Exploring a nanobody interface with the SWIRM domain of transcriptional adapter 2

The target is the SWIRM domain of Candida albicans transcriptional adapter 2.

Target sequence: SKSTTARAPLDISHAADFELLSAEEKQLCATLRILPKPYLAIKNQLMREAVKNNGVLKKKDARQALKIDVNKASKIYEFFVHMGWCSQG

Starting nanobody, numbered sequentially along the chain: EVQLVESGGGLVQPGGSLTLSCAASGSVSGITVMAWYRQAPGKKRELVAGITDIRLPFYMDSVKGRFTISRDNAKNSVYLQMNSLRAEDTAVYYCAALQPRPYGASFYWGQGTLVTVSS

Modelled complex:
């Protein structure tokens, strides 16, 4: 059976800016229980950090730039690398 | 591959305004960020402003309130409106673009356009 330590995905479908998220981003936000508007702020910050380093972003630097739970920051970073939005540093 | 061509540089008086343009061509789909950098003589190239594909901008602190970046996705172009220009804004301004690739991101540069702020 599934562990009770895992949280069910959050229903974000009625939150502000939901329509600005891709299907993949909707899934990420629901899983991490982050609302769309805070997520877009996080995305903007990471994009800025990546651009400052010519498209390369280290996991450590992503975690330091974000003022959120370190595990969530790591998962968002991994998502960024998976999507090709930055190159892994 | 993506090619970036800047235009709009020139000589302007302190306090003046100038608009820079950058057009992207080639295989331009999927560009997630377009940005402007600048490099003054003897200085490192530095990020000035960037804008995402959903038109969310970011700026270096020294240009906030004076510069505005905007993006026309239909024309694959990015613009930098520079107001209240100062001598320290004198630099070659470079357009840059970040595009997702299967093995990470590709980062492209334009050739640059010179902005001189002088009386």
């Amino acid at each position: 059976s599934k562990s009770t330590t895992a949280r069910a995905p959050l229903d974000i479908s009625h939150a502000a800016d939901f329509e600005l998220l891709s299907a993949e981003e909707k899934q990420l936000c629901a899983t991490l229980r982050i609302l769309p508007k805070p997520y877009l702020a996080i995305k903007n910050q990471l994009m800025r950090e990546a651009v400052k380093n010519n498209g390369v972003l280290k996991k450590k630097d992503a975690r330091q730039a974000l003022k959120i739970d370190v595990n969530k920051a790591s998962k968002i970073y991994e998502f960024f690398v998976h999507m090709g939005w930055c190159s892994q540093g | 591959e993506v090619q970036l061509v800047e235009s709009g540089g020139g000589l302007v008086q302190p306090g003046g305004s100038l608009t820079l343009s950058c057009a992207a061509s080639g295989s331009v789909s999927g560009i997630t960020v377009m940005a402007w950098y600048r490099q003054a003589p003897g200085k490192k190239r530095e990020l000035v402003a960037g804008i995402t594909d959903i038109r969310l901008p970011f700026y270096m602190d020294s240009v906030k309130g004076r510069f505005t970046i905007s993006r026309d996705n239909a024309k694959n172009s990015v613009y930098l409106q520079m107001n209240s220009l100062r001598a320290e804004d004198t630099a070659v301004y470079y357009c840059a673009a970040l595009q997702p690739r299967p093995y990470g991101a590709s980062f492209y540069w334009g050739q640059g356009t010179l902005v001189t702020v002088s009386s």

All structures and binding changes described here are computed predictions, not measurements.

The first trial makes two replacements in the binder, Tyr59→Trp in CDR2 and Leu98→Asp in CDR3. With these in place, predicted binding is far weaker than for the starting design, which remains the parent sequence. Tyr59 only grazes target Arg48, while Leu98 rests against target Trp85. The variant has no reliable bound position, so its contacts are unknown. A charge where leucine meets an aromatic ring is plausibly costly, but either replacement could be responsible.

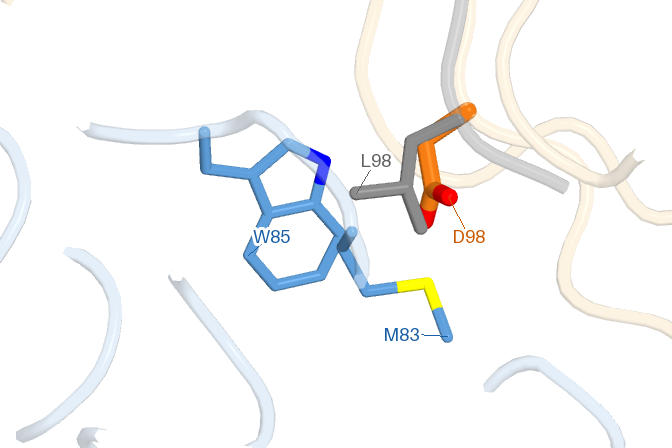
Leu98→Asp near target Met83 and Trp85, with the old binder laid onto the new pose, the old side chain gray, the new one orange and target residues blue. The close-ups each come from a single predicted structure, whose polar contacts are dashed; the text goes by what most predictions agree on, which may be fewer bonds.

The Pro57→His variant, changed in CDR2, is predicted to bind more strongly than the parent sequence. Proline scarcely reaches target Asn44, whereas histidine hydrogen-bonds to it through the binder's backbone, and binder Leu56 now settles against Asn44 too. Removing proline's ring may let the loop fit this target helix better. The variant becomes the parent sequence.

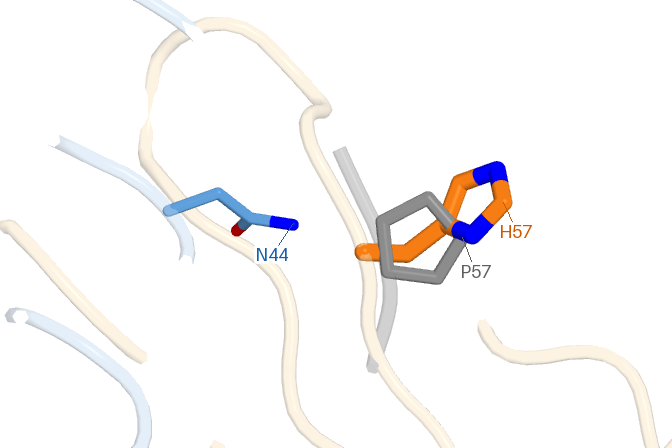
Pro57→His beside target Asn44.

When His57→Lys and, in CDR3, Ala105→Ser are introduced, predicted binding declines. Lysine keeps the backbone bond to target Asn44. Serine retains alanine's contact with target Cys86 and backbone bond to Ser87, and adds hydrogen bonds to target Gly55 and Ser87. These contacts do not explain the decline, a reminder that extra hydrogen bonds need not help. Neither replacement is kept.

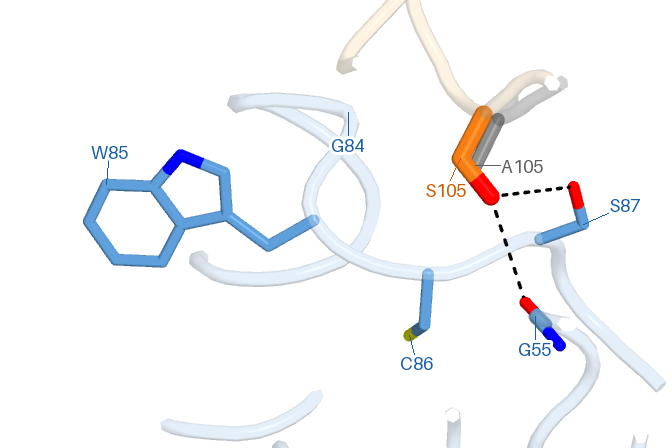
Ala105→Ser among target Gly55, Cys86 and Ser87.

Put simply, Arg101→Gly in CDR3 is expected to leave the binder sticking about as tightly as before. Both residues merely brush target Gly84, which suggests the long arginine side chain contributes little. Binder Leu98 also loses contact with target Trp85, at no evident net cost. The parent sequence stays as it is.

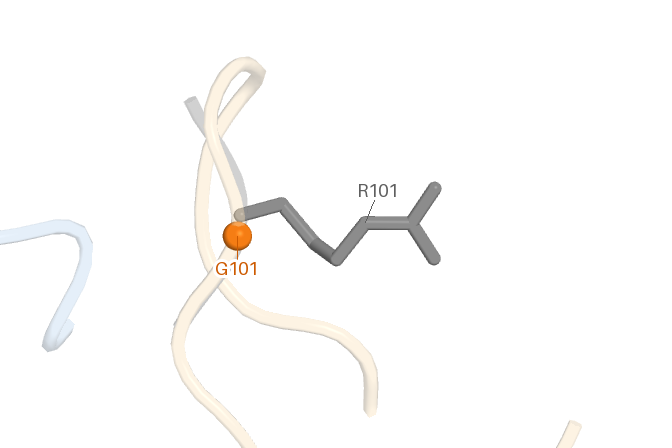
Arg101→Gly, with no target residue close enough to be drawn.

The variant carrying Ala105→Tyr and Phe107→Tyr, both in CDR3, is modelled to engage the target far less strongly than the parent sequence. Beforehand, Ala105 sits against target Cys86, and Phe107 covers target Val51 and Asn54. Afterward, no trustworthy complex emerges. Tyrosine may be too bulky at 105, or its hydroxyl unwelcome at 107, and the pair is dropped.

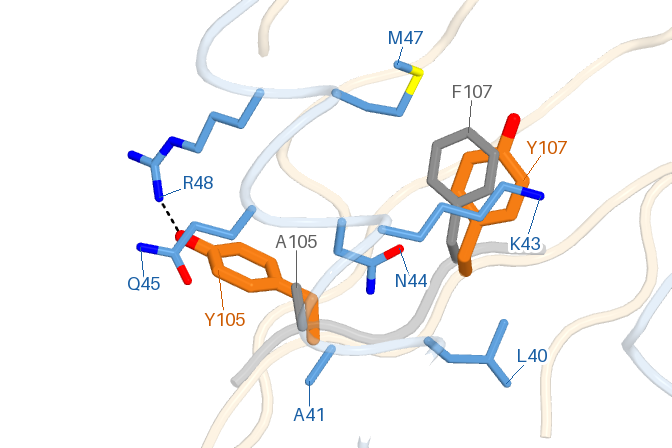
Ala105→Tyr and Phe107→Tyr, with the old binder laid onto the new pose, near target Leu40, Asn44, Met47 and Arg48.

For His57→Lys together with Pro100→Arg and Pro102→Arg in CDR3, the prediction is higher affinity. Position 57 keeps its backbone bond to target Asn44. Where Pro100 meets only target Gly84, arginine also lies against Trp85, while binder Leu98 leaves that ring. Position 102 has no lasting target contact either way. The longer reach or a loop freed of these prolines could help, though no single replacement can be credited. All three enter the parent sequence.

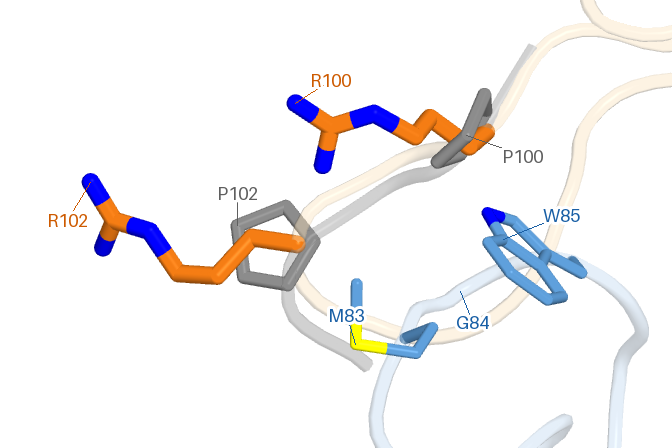
Pro100→Arg and Pro102→Arg, shown with target Met83, Gly84 and Trp85.

With Lys57→Pro, Arg100→Pro and Arg102→Ile in place, computed binding is far weaker, so the parent sequence stands. Pro57 retains the backbone bond to target Asn44, so that bond alone is unlikely to explain histidine's earlier advantage. Pro100 gives up target Trp85, and Ile102 finds no steady partner. Binder Thr52 and Leu56 also lose their packing against target Met47 and Asn44, respectively, hinting that the restored prolines alter how the loops sit.

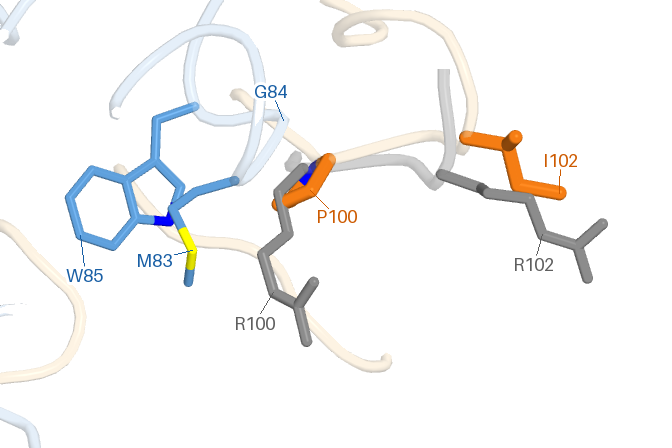
Arg100→Pro and Arg102→Ile, shown with target Met83, Gly84 and Trp85.

The variant with Tyr59→Asp, Leu98→Arg and Arg101→Gln is expected to bind far more weakly, and is set aside. In the parent sequence, Tyr59 makes a backbone hydrogen bond to target Arg48, Leu98 leans on target Val51, and Arg101 skims target Gly84. The variant cannot be placed with confidence. Charges of both signs at 98 have now accompanied large predicted losses, consistent with a hydrophobic site, but position 59 changes in both trials too.

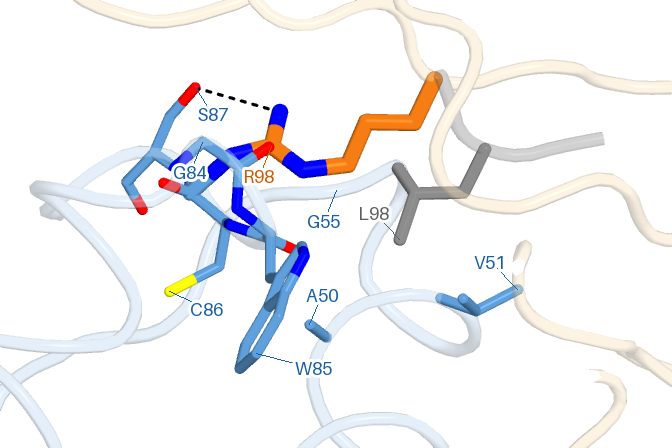
Leu98→Arg near target Ala50, Val51, Gly55 and Trp85.

When Val33→Ala in CDR1, Leu56→Ile in CDR2 and Arg100→Ala are introduced, predicted binding falls sharply. Ala33 hardly reaches target Met47 and Val51, which valine covers. Ile56 trades target Leu40 for Lys43, binder Lys57 loses its bond to target Asn44, and Ala100 keeps target Gly84 but not Trp85. Poorer hydrophobic packing along the helix is a likely cause. The parent sequence is unchanged.

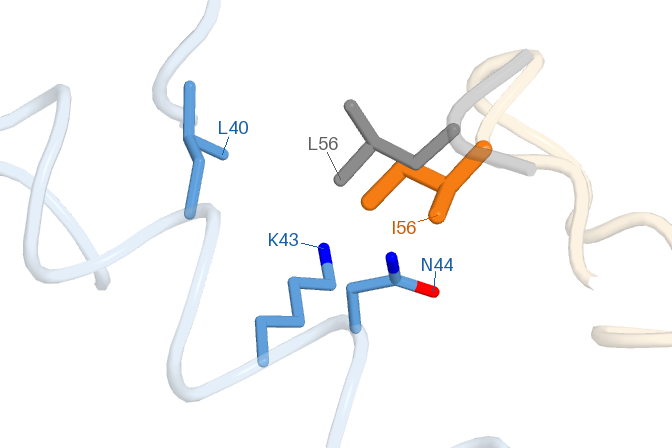
Leu56→Ile beside target Leu40, Lys43 and Asn44.

In short, Lys57→His with Arg100→Ala is predicted to make the binder stick slightly more tightly. Histidine preserves the backbone bond to target Asn44, while alanine only brushes target Met83, Gly84 and Trp85. The contacts do not account for the gain, but arginine's packing at 100 appears dispensable, which points to positions 33 or 56 in the previous trial. This variant becomes the parent sequence.

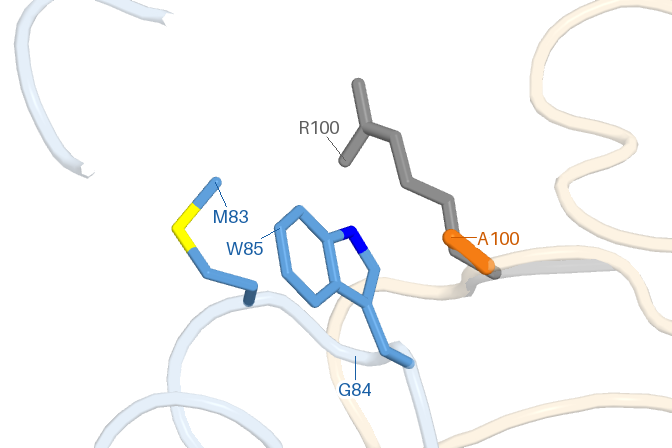
Arg100→Ala near target Met83, Gly84 and Trp85.

The variant with Leu56→Asp and, in CDR3, Gly104→Met is modelled to engage the target far less strongly. Aspartate hydrogen-bonds to target Asn44 but abandons Leu40, and Met104 only grazes target Gly84. Binder Val33 and Thr52 come away from target Met47, and binder His57 loses its backbone bond. A new salt bridge from binder Arg102 to target Glu24 apparently cannot make up for these losses. Both replacements are discarded.

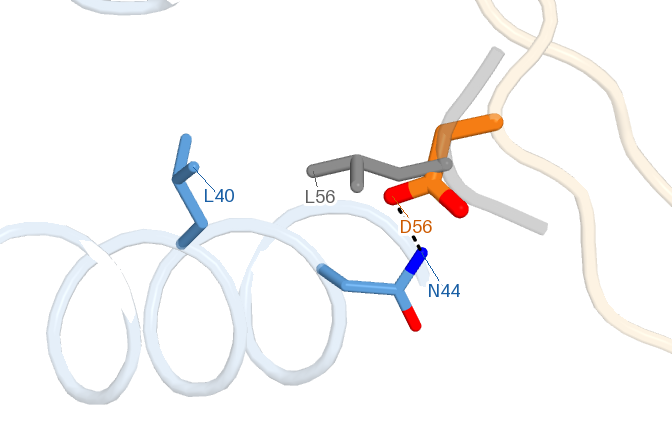
Leu56→Asp beside target Leu40 and Asn44.

For Val33→Tyr with Ile54→Phe in CDR2, the prediction is much lower affinity, and the parent sequence is retained. Val33 fits against target Met47 and Val51, whereas Ile54 lies at the fringe of target Leu20, Leu40 and Lys43. No dependable arrangement is found for the variant. A large ring may not fit where valine does, although this trial cannot separate the replacements.

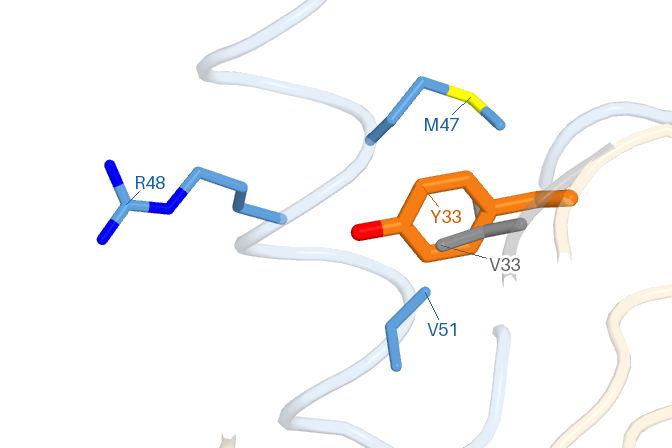
Val33→Tyr near target Met47, Arg48 and Val51.

With Phe107→Leu in place, predicted binding is about the same as for the parent sequence. Leucine keeps contact with target Asn54 but not Val51, and binder Thr32 takes over from Thr52 against target Met47. A smaller hydrophobic side chain seems adequate here, though the parent sequence keeps phenylalanine.

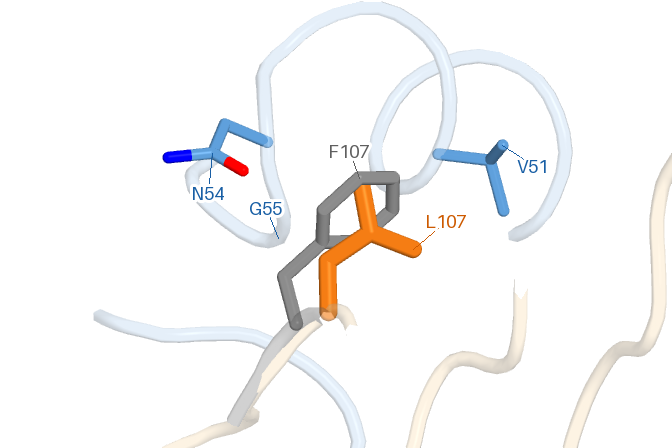
Phe107→Leu beside target Val51, Asn54 and Gly55.

The Leu98→Ile variant is expected to bind more weakly than the parent sequence. Isoleucine touches target Ala50 and Gly55 as well as Val51, but binder Phe107 loses target Val51, and binder Tyr59 loses its backbone bond to target Arg48. Branching closer to the backbone may nudge the surrounding interface out of place. Leucine stays.

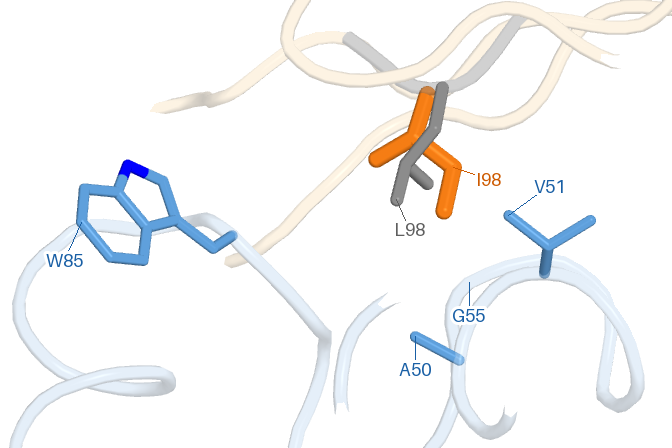
Leu98→Ile among target Ala50, Val51, Gly55 and Trp85.

When Thr52→Phe and Ile54→Phe are introduced into CDR2, computed binding declines slightly. Phe52 extends beyond target Met47 to Lys43 and Trp85, Phe54 has no steady contact, and binder Arg55 gains a salt bridge to target Asp17. However, binder Val33, Leu56 and Leu98 lose target Met47, Leu40 and Val51, respectively. The new contacts seem to come at the expense of existing ones, and neither replacement is kept. Since Phe54 appears here with only a mild decline, Tyr33 is the likelier cause of the earlier large one.

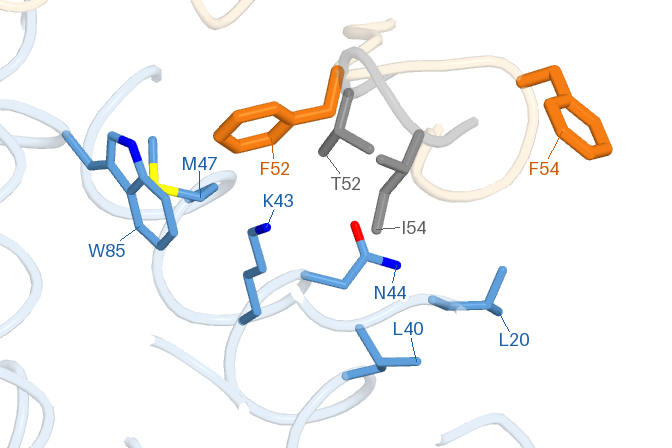
Thr52→Phe and Ile54→Phe, shown with target Leu40, Lys43, Met47 and Trp85.

The best design overall comes from the tenth trial. It carries Pro57→His, Pro100→Ala and Pro102→Arg, has a confidently modelled interface, and is predicted to bind far better than the starting nanobody.

Final sequence: EVQLVESGGGLVQPGGSLTLSCAASGSVSGITVMAWYRQAPGKKRELVAGITDIRLHFYMDSVKGRFTISRDNAKNSVYLQMNSLRAEDTAVYYCAALQARRYGASFYWGQGTLVTVSS

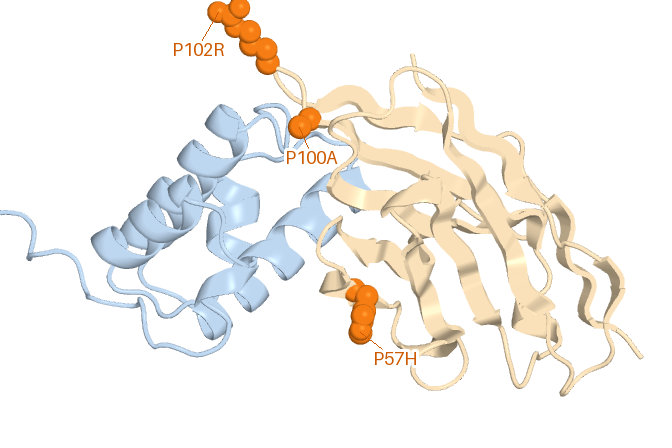
The final complex, with the target pale blue, the binder pale orange and the side chains from Pro57→His, Pro100→Ala and Pro102→Arg as orange spheres.

The predictions favor a binder that lays closely fitted hydrophobic side chains along the target helix bearing Leu40, Met47 and Val51. On the binder, that means compact Val33 and Thr52, leucine at 56 and 98, and phenylalanine or leucine at 107. Framework Tyr37 and Leu47, never varied, also meet target Val51, and binder Phe58 rests on target Arg48. Backbone hydrogen bonds link binder His57, Tyr59 and the small Ala105 to target Asn44, Arg48 and Ser87, respectively.

The favored loops lack proline at binder positions 57, 100 and 102, although only the change at 57 is tested alone. The predictions argue against isoleucine at 98 and, less certainly because those replacements come in combinations, against charge at 56 or 98, a much smaller or larger residue at 33, and bulk at 105. Above all, they favor preserving the fit along the helix over adding contacts that disturb it.